# Recognition of a TonB C-terminal domain by a helical minibinder

A binder at this site must cover a greasy surface while accommodating the charges around it. The target, a TonB C-terminal domain-containing protein from Bacteroides, presents a methionine-rich helix beside strands bearing nonpolar side chains. Acidic residues lie toward one side and arginines toward the other.

Target sequence: MDDNANVAETTLASSEDTGGKVEVKYIASTVEEEPEEQVIFEVVENMPEFPGGMSELMQYFSKNIKYPTIAQENGTQGRVIVQFVVNRDGSIVDPVVVRSIDPYLDREALRVIMAMPKWKPGMQRGKSVRVKFTVPVQFRLQ

The starting design, an 80-residue minibinder: NEPTEAEKEAKFQEFLALLKKLLKVIADIAKKKATDEEFLDNWKKLDKVAAENKRARNVYNHIQVKLVFLYYDAKDIAAQ

Backbone model:
């Protein structure tokens, strides 16, 4: 566990009462050599970045989510968690719903993820690499 | 133009202060005492400082998504 991860965990725990400590698993696989085109990283020196950063990604979701009418009528809400790969060229591929709510919300989450502009690709040892990224897509009714 | 070790440390402490500020804004959102705009503005400041310091960037890489979850939790609490 590197010192930066420990600082992050301490800062989060001391500032918020979430009913438990959030633990982030770290994969040290980046210290071993693999063919770069086949390797998918989770944490790299420079993580891939939505244009303008995470704040712009959250605004993108706010502006572009179209609440499915059926889900709205049924009162269905929650967080769809989507995992995808940011390719070496920044393209978004292989989206997978890893935490489902219902088919209508899941489909909309996948649509919004695939509609994103290209990201800045992740960088490791000076080279663009493929990085797996996981984000929550929030559906909240007024 | 490489920053000195003192400058690197100062930037990292700035990052930690902004992180603590952002966490306080999140807590205030749960209490309906802060706005989504305040959250996003403070996040942009954090993101900018994280880009300027390697140590801060590494911490930021590990916590970005956790911050999104905390914000969403705060919004859920405020809606209760």

The binder meets this surface with its second and third helices. Each variant is made from the working design, the best so far, and compared with it. Target residues are always labeled as such; all others are the binder's. The structures are models, and the effects on binding are computed estimates that no experiment has tested.

1. The first variant combines L40N, V59N and K66T. L40, in helix 2, rests against target S55 and Q59, while V59 and K66, in helix 3, have no regular partners. The combination is predicted to be severely harmful. No reliable binding pose emerges. Losing nonpolar surface or helix stability could be responsible, but the mutations cannot be judged separately.

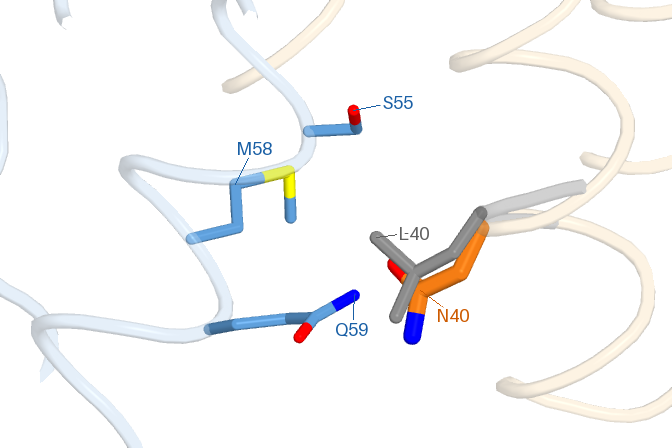
L40N beside target S55, M58 and Q59, with the old side chain gray, the new one orange and target residues blue. Each close-up shows one of several predicted models, with close polar atoms joined by dashes; some don't hold up in repeat predictions, and the text doesn't count them.

2. K44R, H62L and Y72V come next. K44, in helix 2, touches target S55 and pairs with target E56. In helix 3, H62 grazes target V43, and Y72 lies against target R79, P136 and Q138, its backbone hydrogen-bonded to target R140. The prediction is strongly deleterious, and the model cannot place the binder with confidence. Removal of the broad tyrosine ring is one plausible cause.

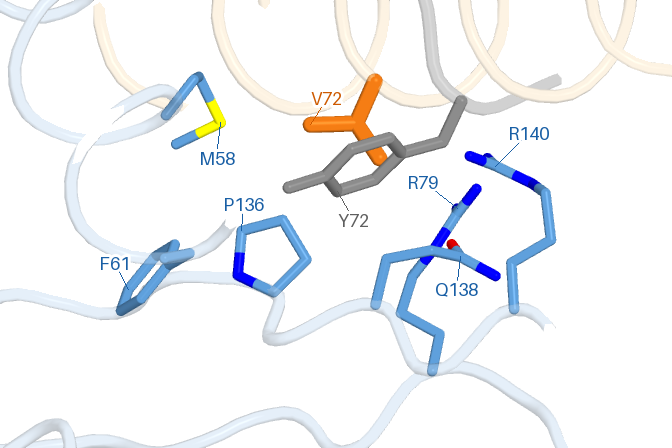
Y72V with target R79, P136, Q138 and R140.

3. D47E lengthens a helix 2 acid whose only notable interaction is an unfavorable proximity to target E49. The mutation is predicted to be beneficial and enters the working design. E47 remains near that like charge, but now lies against target G53 and M54 and hydrogen-bonds to the target's M54 backbone and S55. The extra methylene apparently brings the carboxylate within reach of the start of the target helix, where free backbone NH groups suit an anion.

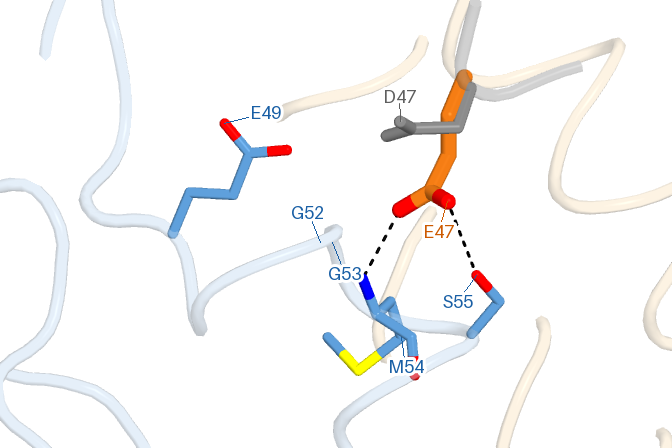
D47E among target E49, G53, M54 and S55.

4. R57I replaces a helix 3 arginine that hydrogen-bonds to target N46 and the backbone of target E45. This mutation is predicted to be harmful. Isoleucine finds no lasting contact, and nearby N61 also loses its bond to the target E45 backbone. The polar loop seems to need a long hydrogen-bond donor, which a short hydrocarbon cannot imitate.

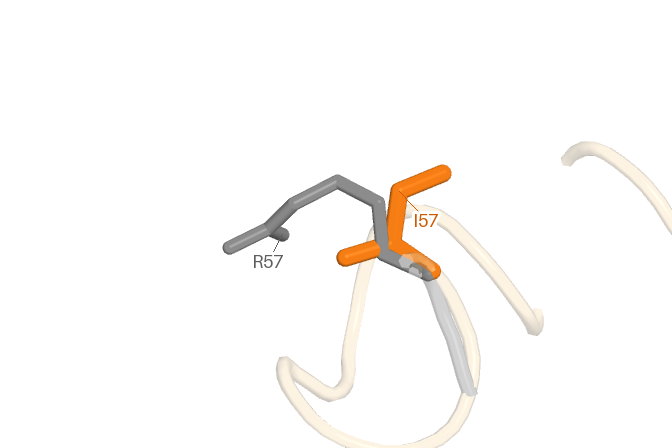
R57I, with the old binder overlaid on the new pose and no target residue close enough to draw.

5. K44W, R57Y and N61T alter the partner of target E56 and both residues that hydrogen-bond to the target's V44–N46 loop. Together they are predicted to be highly deleterious. The binder shifts, and W44 only brushes target G52 and S55. Y57 bonds to the backbone of target M47, but T61 merely touches that residue, without asparagine's backbone bonds. The added aromatic surface probably cannot repay the lost polar links.

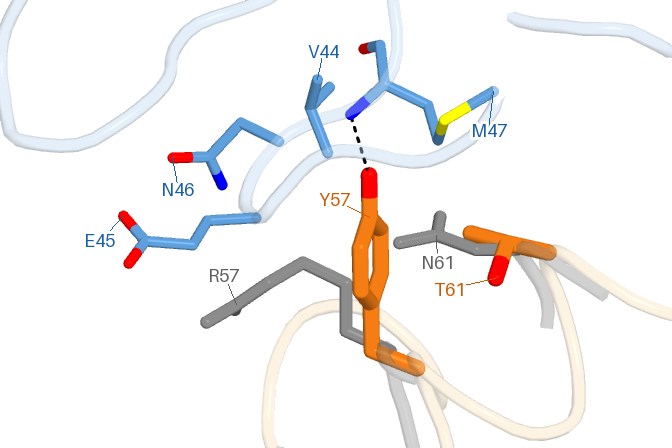
R57Y and N61T along target V44, E45, N46 and M47.

6. This variant carries F39M in helix 2 with Q64L and F69R in helix 3. F39 touches target M58, Q64 touches target M54, and F69 covers target R79, I81 and P136. A strongly harmful effect is predicted. M39 and L64 keep their partners, but R69 makes only glancing contact, and V65 leaves target F133. Placing a cation beside target R79 is a likely liability.

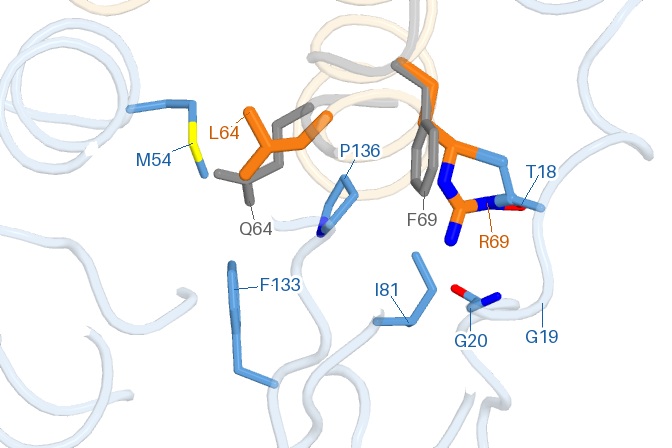
F69R and Q64L with target M54, I81, F133 and P136, the old binder overlaid on the new pose.

7. N58D, V68M and F69E all fall in helix 3. N58 has no regular partner, V68 sits on target M54, M58 and P136, and F69 spans target R79, I81 and P136. The set is predicted to be helpful, and all three are carried forward. M68 extends to target F61, E69 touches target P136, and D58 skims target E45. Y72 gains a bond to the target P136 backbone, while F39 loosens from target M58. Flexible methionine may fill the nonpolar center better, and an acid may suit the nearby arginine, though neither effect is isolated.

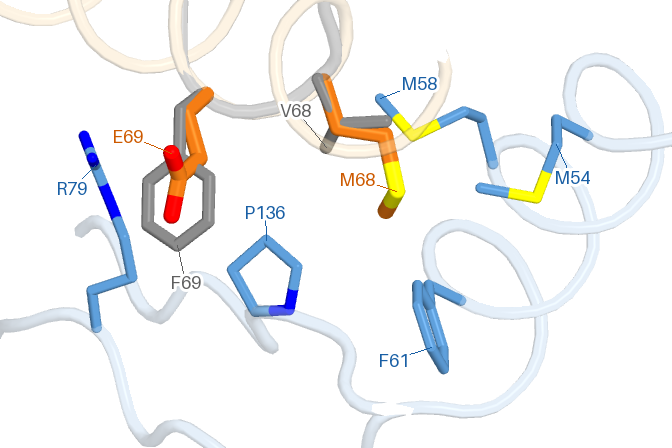
V68M and F69E with target M54, M58, F61, R79 and P136, the old binder overlaid on the new pose.

8. R57Y, E69Q and D76Q neutralize three charges in helix 3. R57 bonds to target N46, E69 touches target P136, and D76 forms salt bridges with target R79 and R140. The variant is predicted to be very harmful. Y57 again reaches the target M47 backbone and Q69 keeps its contact, but Q76 has no salt bridges, and Y72 loses its backbone bond to target R140. Weaker charge complementarity on both sides of the site may explain the result.

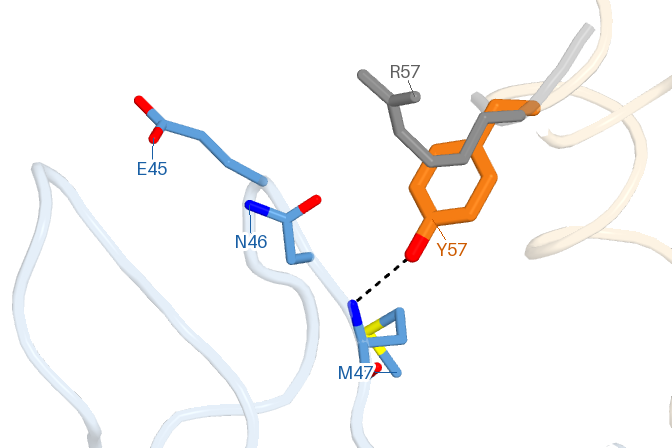
R57Y beside target E45, N46 and M47.

9. Y72Q exchanges a ring that now contacts target M58, R79, P136 and Q138 for an amide. It is predicted to be deleterious. Q72 still touches target Q138 and adds a hydrogen bond to target R140, but the other packing disappears, and M68 slips from target F61. Covering this surface appears to be worth more than the new hydrogen bond.

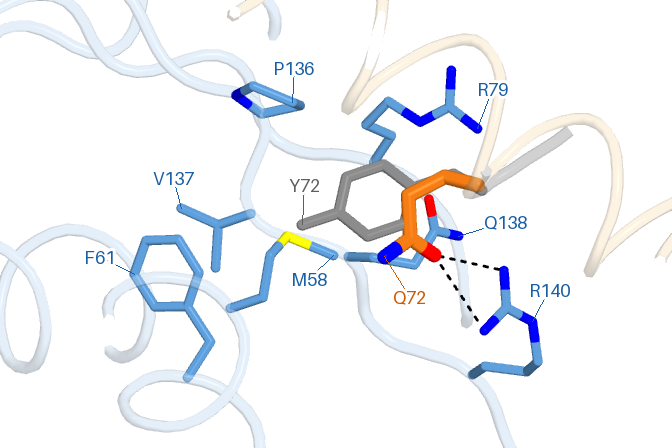
Y72Q with target M58, F61, R79, P136, Q138 and R140.

10. K44R, R57S and M68W change the partners of target E56, target N46 and the nonpolar center, respectively. The predicted effect is severely deleterious. R44 pairs with target E49 instead, and S57 touches target V43 without a hydrogen bond. W68 reaches target L57, F133 and V135 but abandons target M58 and F61. The rigid indole may fit poorly, although the altered polar contacts could matter as much.

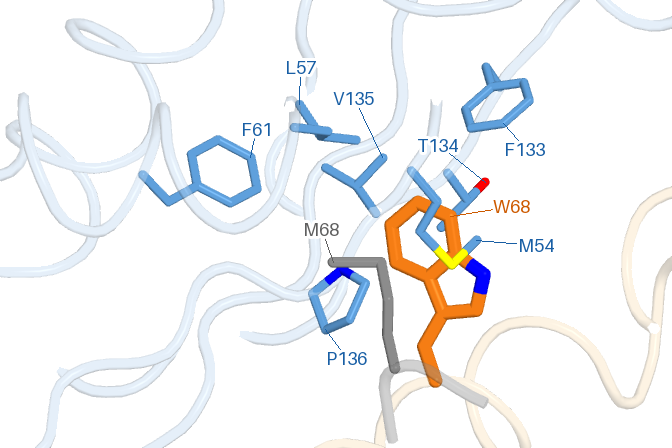
M68W among target M54, L57, F61, F133, V135 and P136.

11. M68P puts proline within helix 3, where methionine contacts target M54, M58, F61 and P136. The mutation is predicted to be extremely harmful. P68 retains only target P136, and contacts at L40, K44 and R57 are also lost. Proline is short and lacks the backbone NH that a helix needs, so it probably both empties the center and distorts the binding face.

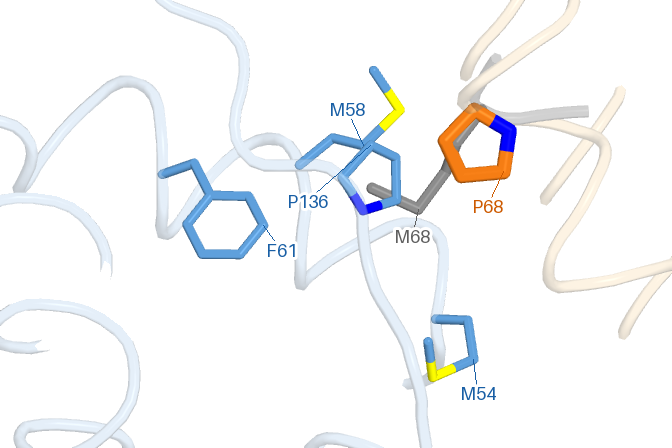
M68P facing target M54, M58, F61 and P136.

12. F39L and K44L in helix 2 accompany Y71K in helix 3. F39 grazes target M58, Y71 rests on it, and K44 pairs with target E56. This combination is predicted to be strongly deleterious. The binder changes position, L39 has no regular partner, and L44 cannot form the salt bridge. K71 still touches target M58, though lysine is presumably a poorer cover for methionine than an aromatic ring.

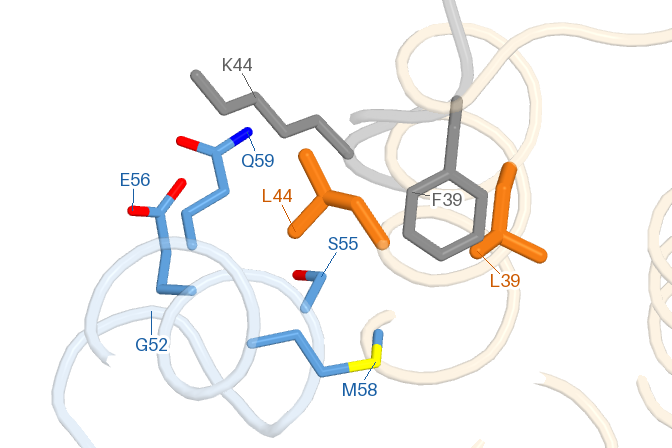
K44L and F39L near target G52, S55, E56, M58 and Q59.

13. H62V, Y72T and K75Q affect helix 3, where H62 touches target V43, Y72 spans target M58, R79, P136 and Q138, and K75 lies along target R140. The prediction is highly harmful. V62 loses contact. T72 and Q75 hydrogen-bond to target R79 and R140, respectively, but threonine no longer reaches target M58 or P136. As in variant 9, polar bonds seem a poor substitute for the ring.

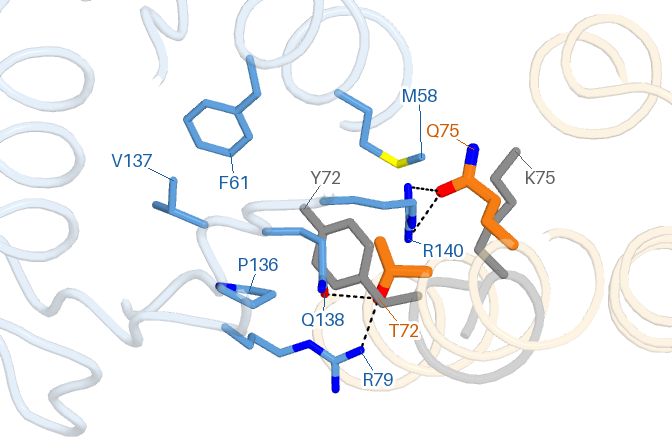
Y72T and K75Q with target M58, R79, P136, Q138 and R140.

14. W43N, K44T and Y72E replace the helix 2 tryptophan lying on target M54 and S55, the lysine paired with target E56, and the tyrosine over target P136. They are predicted to be severely deleterious, leaving no dependable model of the complex. Removing large rings from both helices, along with a salt bridge, probably leaves too little to fix the binder's orientation.

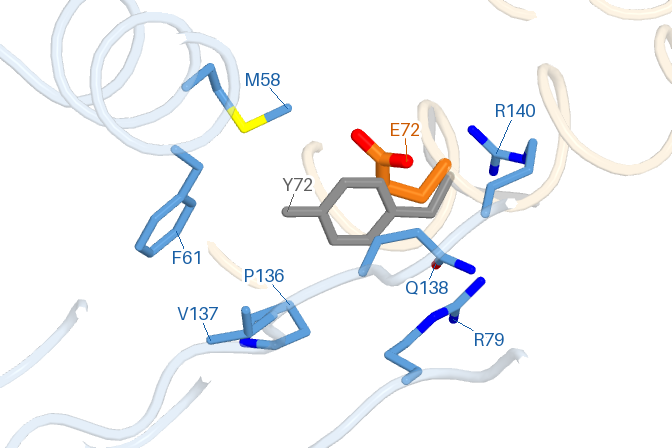
Y72E with target M58, R79, P136, Q138 and R140, the variant overlaid on the earlier pose.

15. F15Y, F39L and L40F are introduced together. F15, in helix 1, has no regular target partner, F39 skims target M58, and L40 touches target S55 and Q59. The variant is predicted to be beneficial and becomes the working design. F40 adds contact with target M58, while Y15 and L39 stay clear of the target. E47 loses its bond to target S55, and Y72 leaves target M58. Better coverage of the target helix by F40 may contribute, as may changes within the binder's own fold.

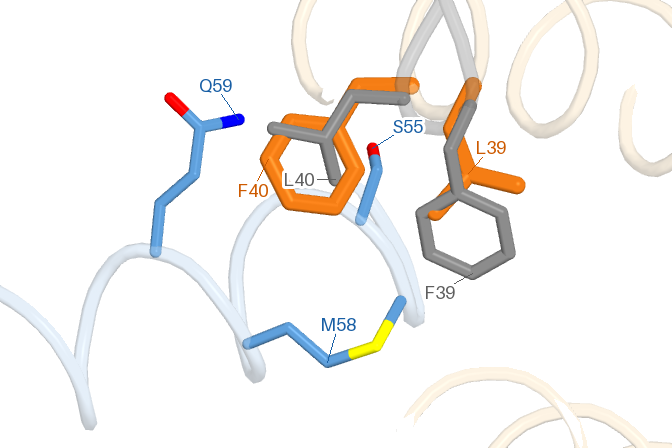
L40F and F39L near target S55, M58 and Q59.

16. E69T, Y72F and K75V alter residues over target P136 and R140, including the tyrosine that hydrogen-bonds to the target P136 backbone. The set is predicted to be neutral and is not retained. F72 loses tyrosine's hydrogen bonds yet still covers target P136 and Q138. T69 makes only light contact, and V75 stays against target R140. The ring thus appears more important than its hydroxyl.

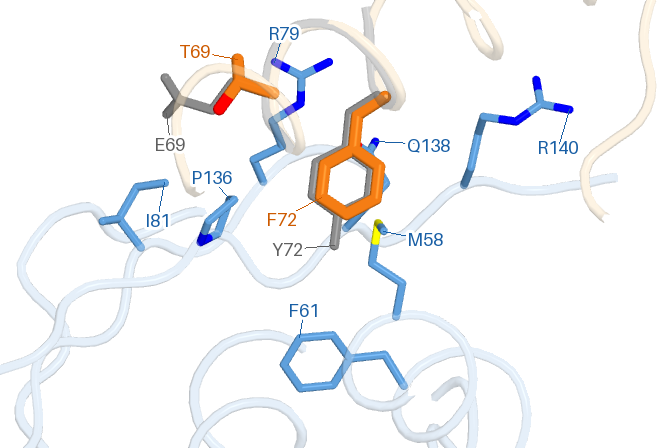
Y72F and E69T with target R79, I81, P136, Q138 and R140.

17. F40L, V65I and D76I change the ring on the target helix, a helix 3 valine on target F133 and P136, and the acid bridging target R79 and R140. They are predicted to be harmless but bring no gain, so the working design stands. L40 gives up target M58, and I65 keeps valine's partners. I76 cannot form salt bridges, but E69 now pairs with target R79, perhaps compensating. Neither F40 nor D76 seems indispensable in this setting.

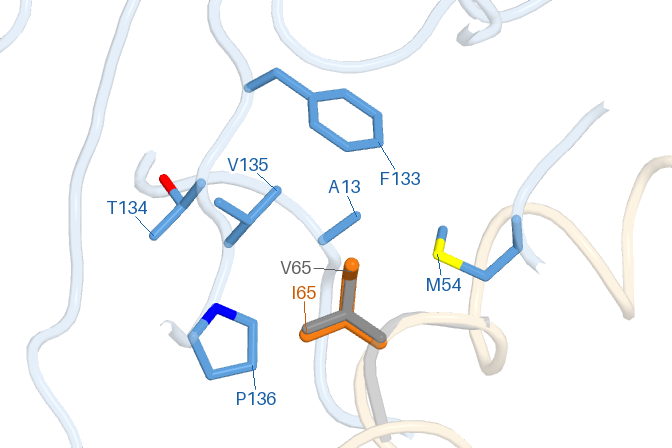
V65I near target M54, F133 and P136, the old binder overlaid on the new pose.

18. N1Q and K24Q, at the N terminus and in helix 1, involve residues without regular target contacts, while F40Y modifies the ring on target S55, M58 and Q59. The predicted effect is neutral, and the mutations are not kept. Y40 holds the same partners and both glutamines remain unengaged. This edge of the interface apparently has room for a hydroxyl.

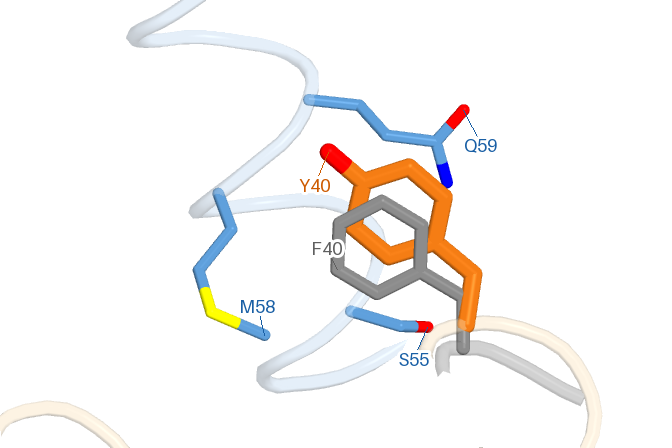
F40Y against target S55, M58 and Q59.

19. V65L, E69K and Y71L lie along helix 3. V65 touches target F133 and P136, E69 touches target P136, and Y71 covers target M58. Jointly they are predicted to be strongly harmful. L65 loses target F133, L71 keeps its partner, and K69 only brushes target R79 and P136. As in variant 6, a cation at 69 may be repelled by target R79, though the other mutations could share the cost.

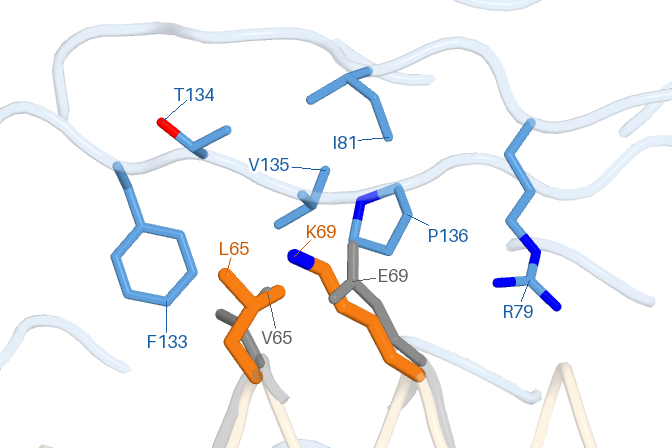
V65L and E69K with target R79, I81, F133 and P136.

The best design overall is variant 15, which carries F15Y, F39L, L40F, D47E, N58D, V68M and F69E. It is predicted to bind far better than the starting design, and its interface is modeled with confidence.

Final sequence: NEPTEAEKEAKFQEYLALLKKLLKVIADIAKKKATDEELFDNWKKLEKVAAENKRARDVYNHIQVKLMELYYDAKDIAAQ

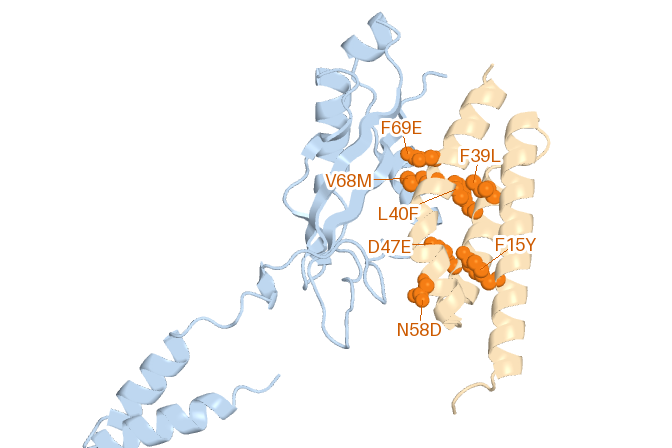
The final complex, with the target pale blue, the binder pale orange and side chains that differ from the start as orange spheres.

The predictions favor a nonpolar center held between polar attachments. Target M54, M58, F61 and P136 suit a flexible hydrophobic residue such as methionine at binder position 68, with W43 and Y71 alongside. Position 72 calls for an aromatic ring over target P136 and Q138. Position 40 accepts phenylalanine, tyrosine or leucine, and position 65 valine or isoleucine.

At the rim, the models favor glutamate over aspartate at 47 to reach the target helix, and arginine at 57, supported by N61, to hydrogen-bond to the target's V44–N46 loop. Lysine at 44 and acids at 69, 73 and 76 complement target E56 and the target arginines, although evidence for those individual charges is less direct and some can be replaced. The clearest things to avoid are proline at 68, loss of the ring at 72 and a short hydrocarbon at 57. Cations at 69 and replacements for K44 are also suspect, though they appear only in company with other mutations.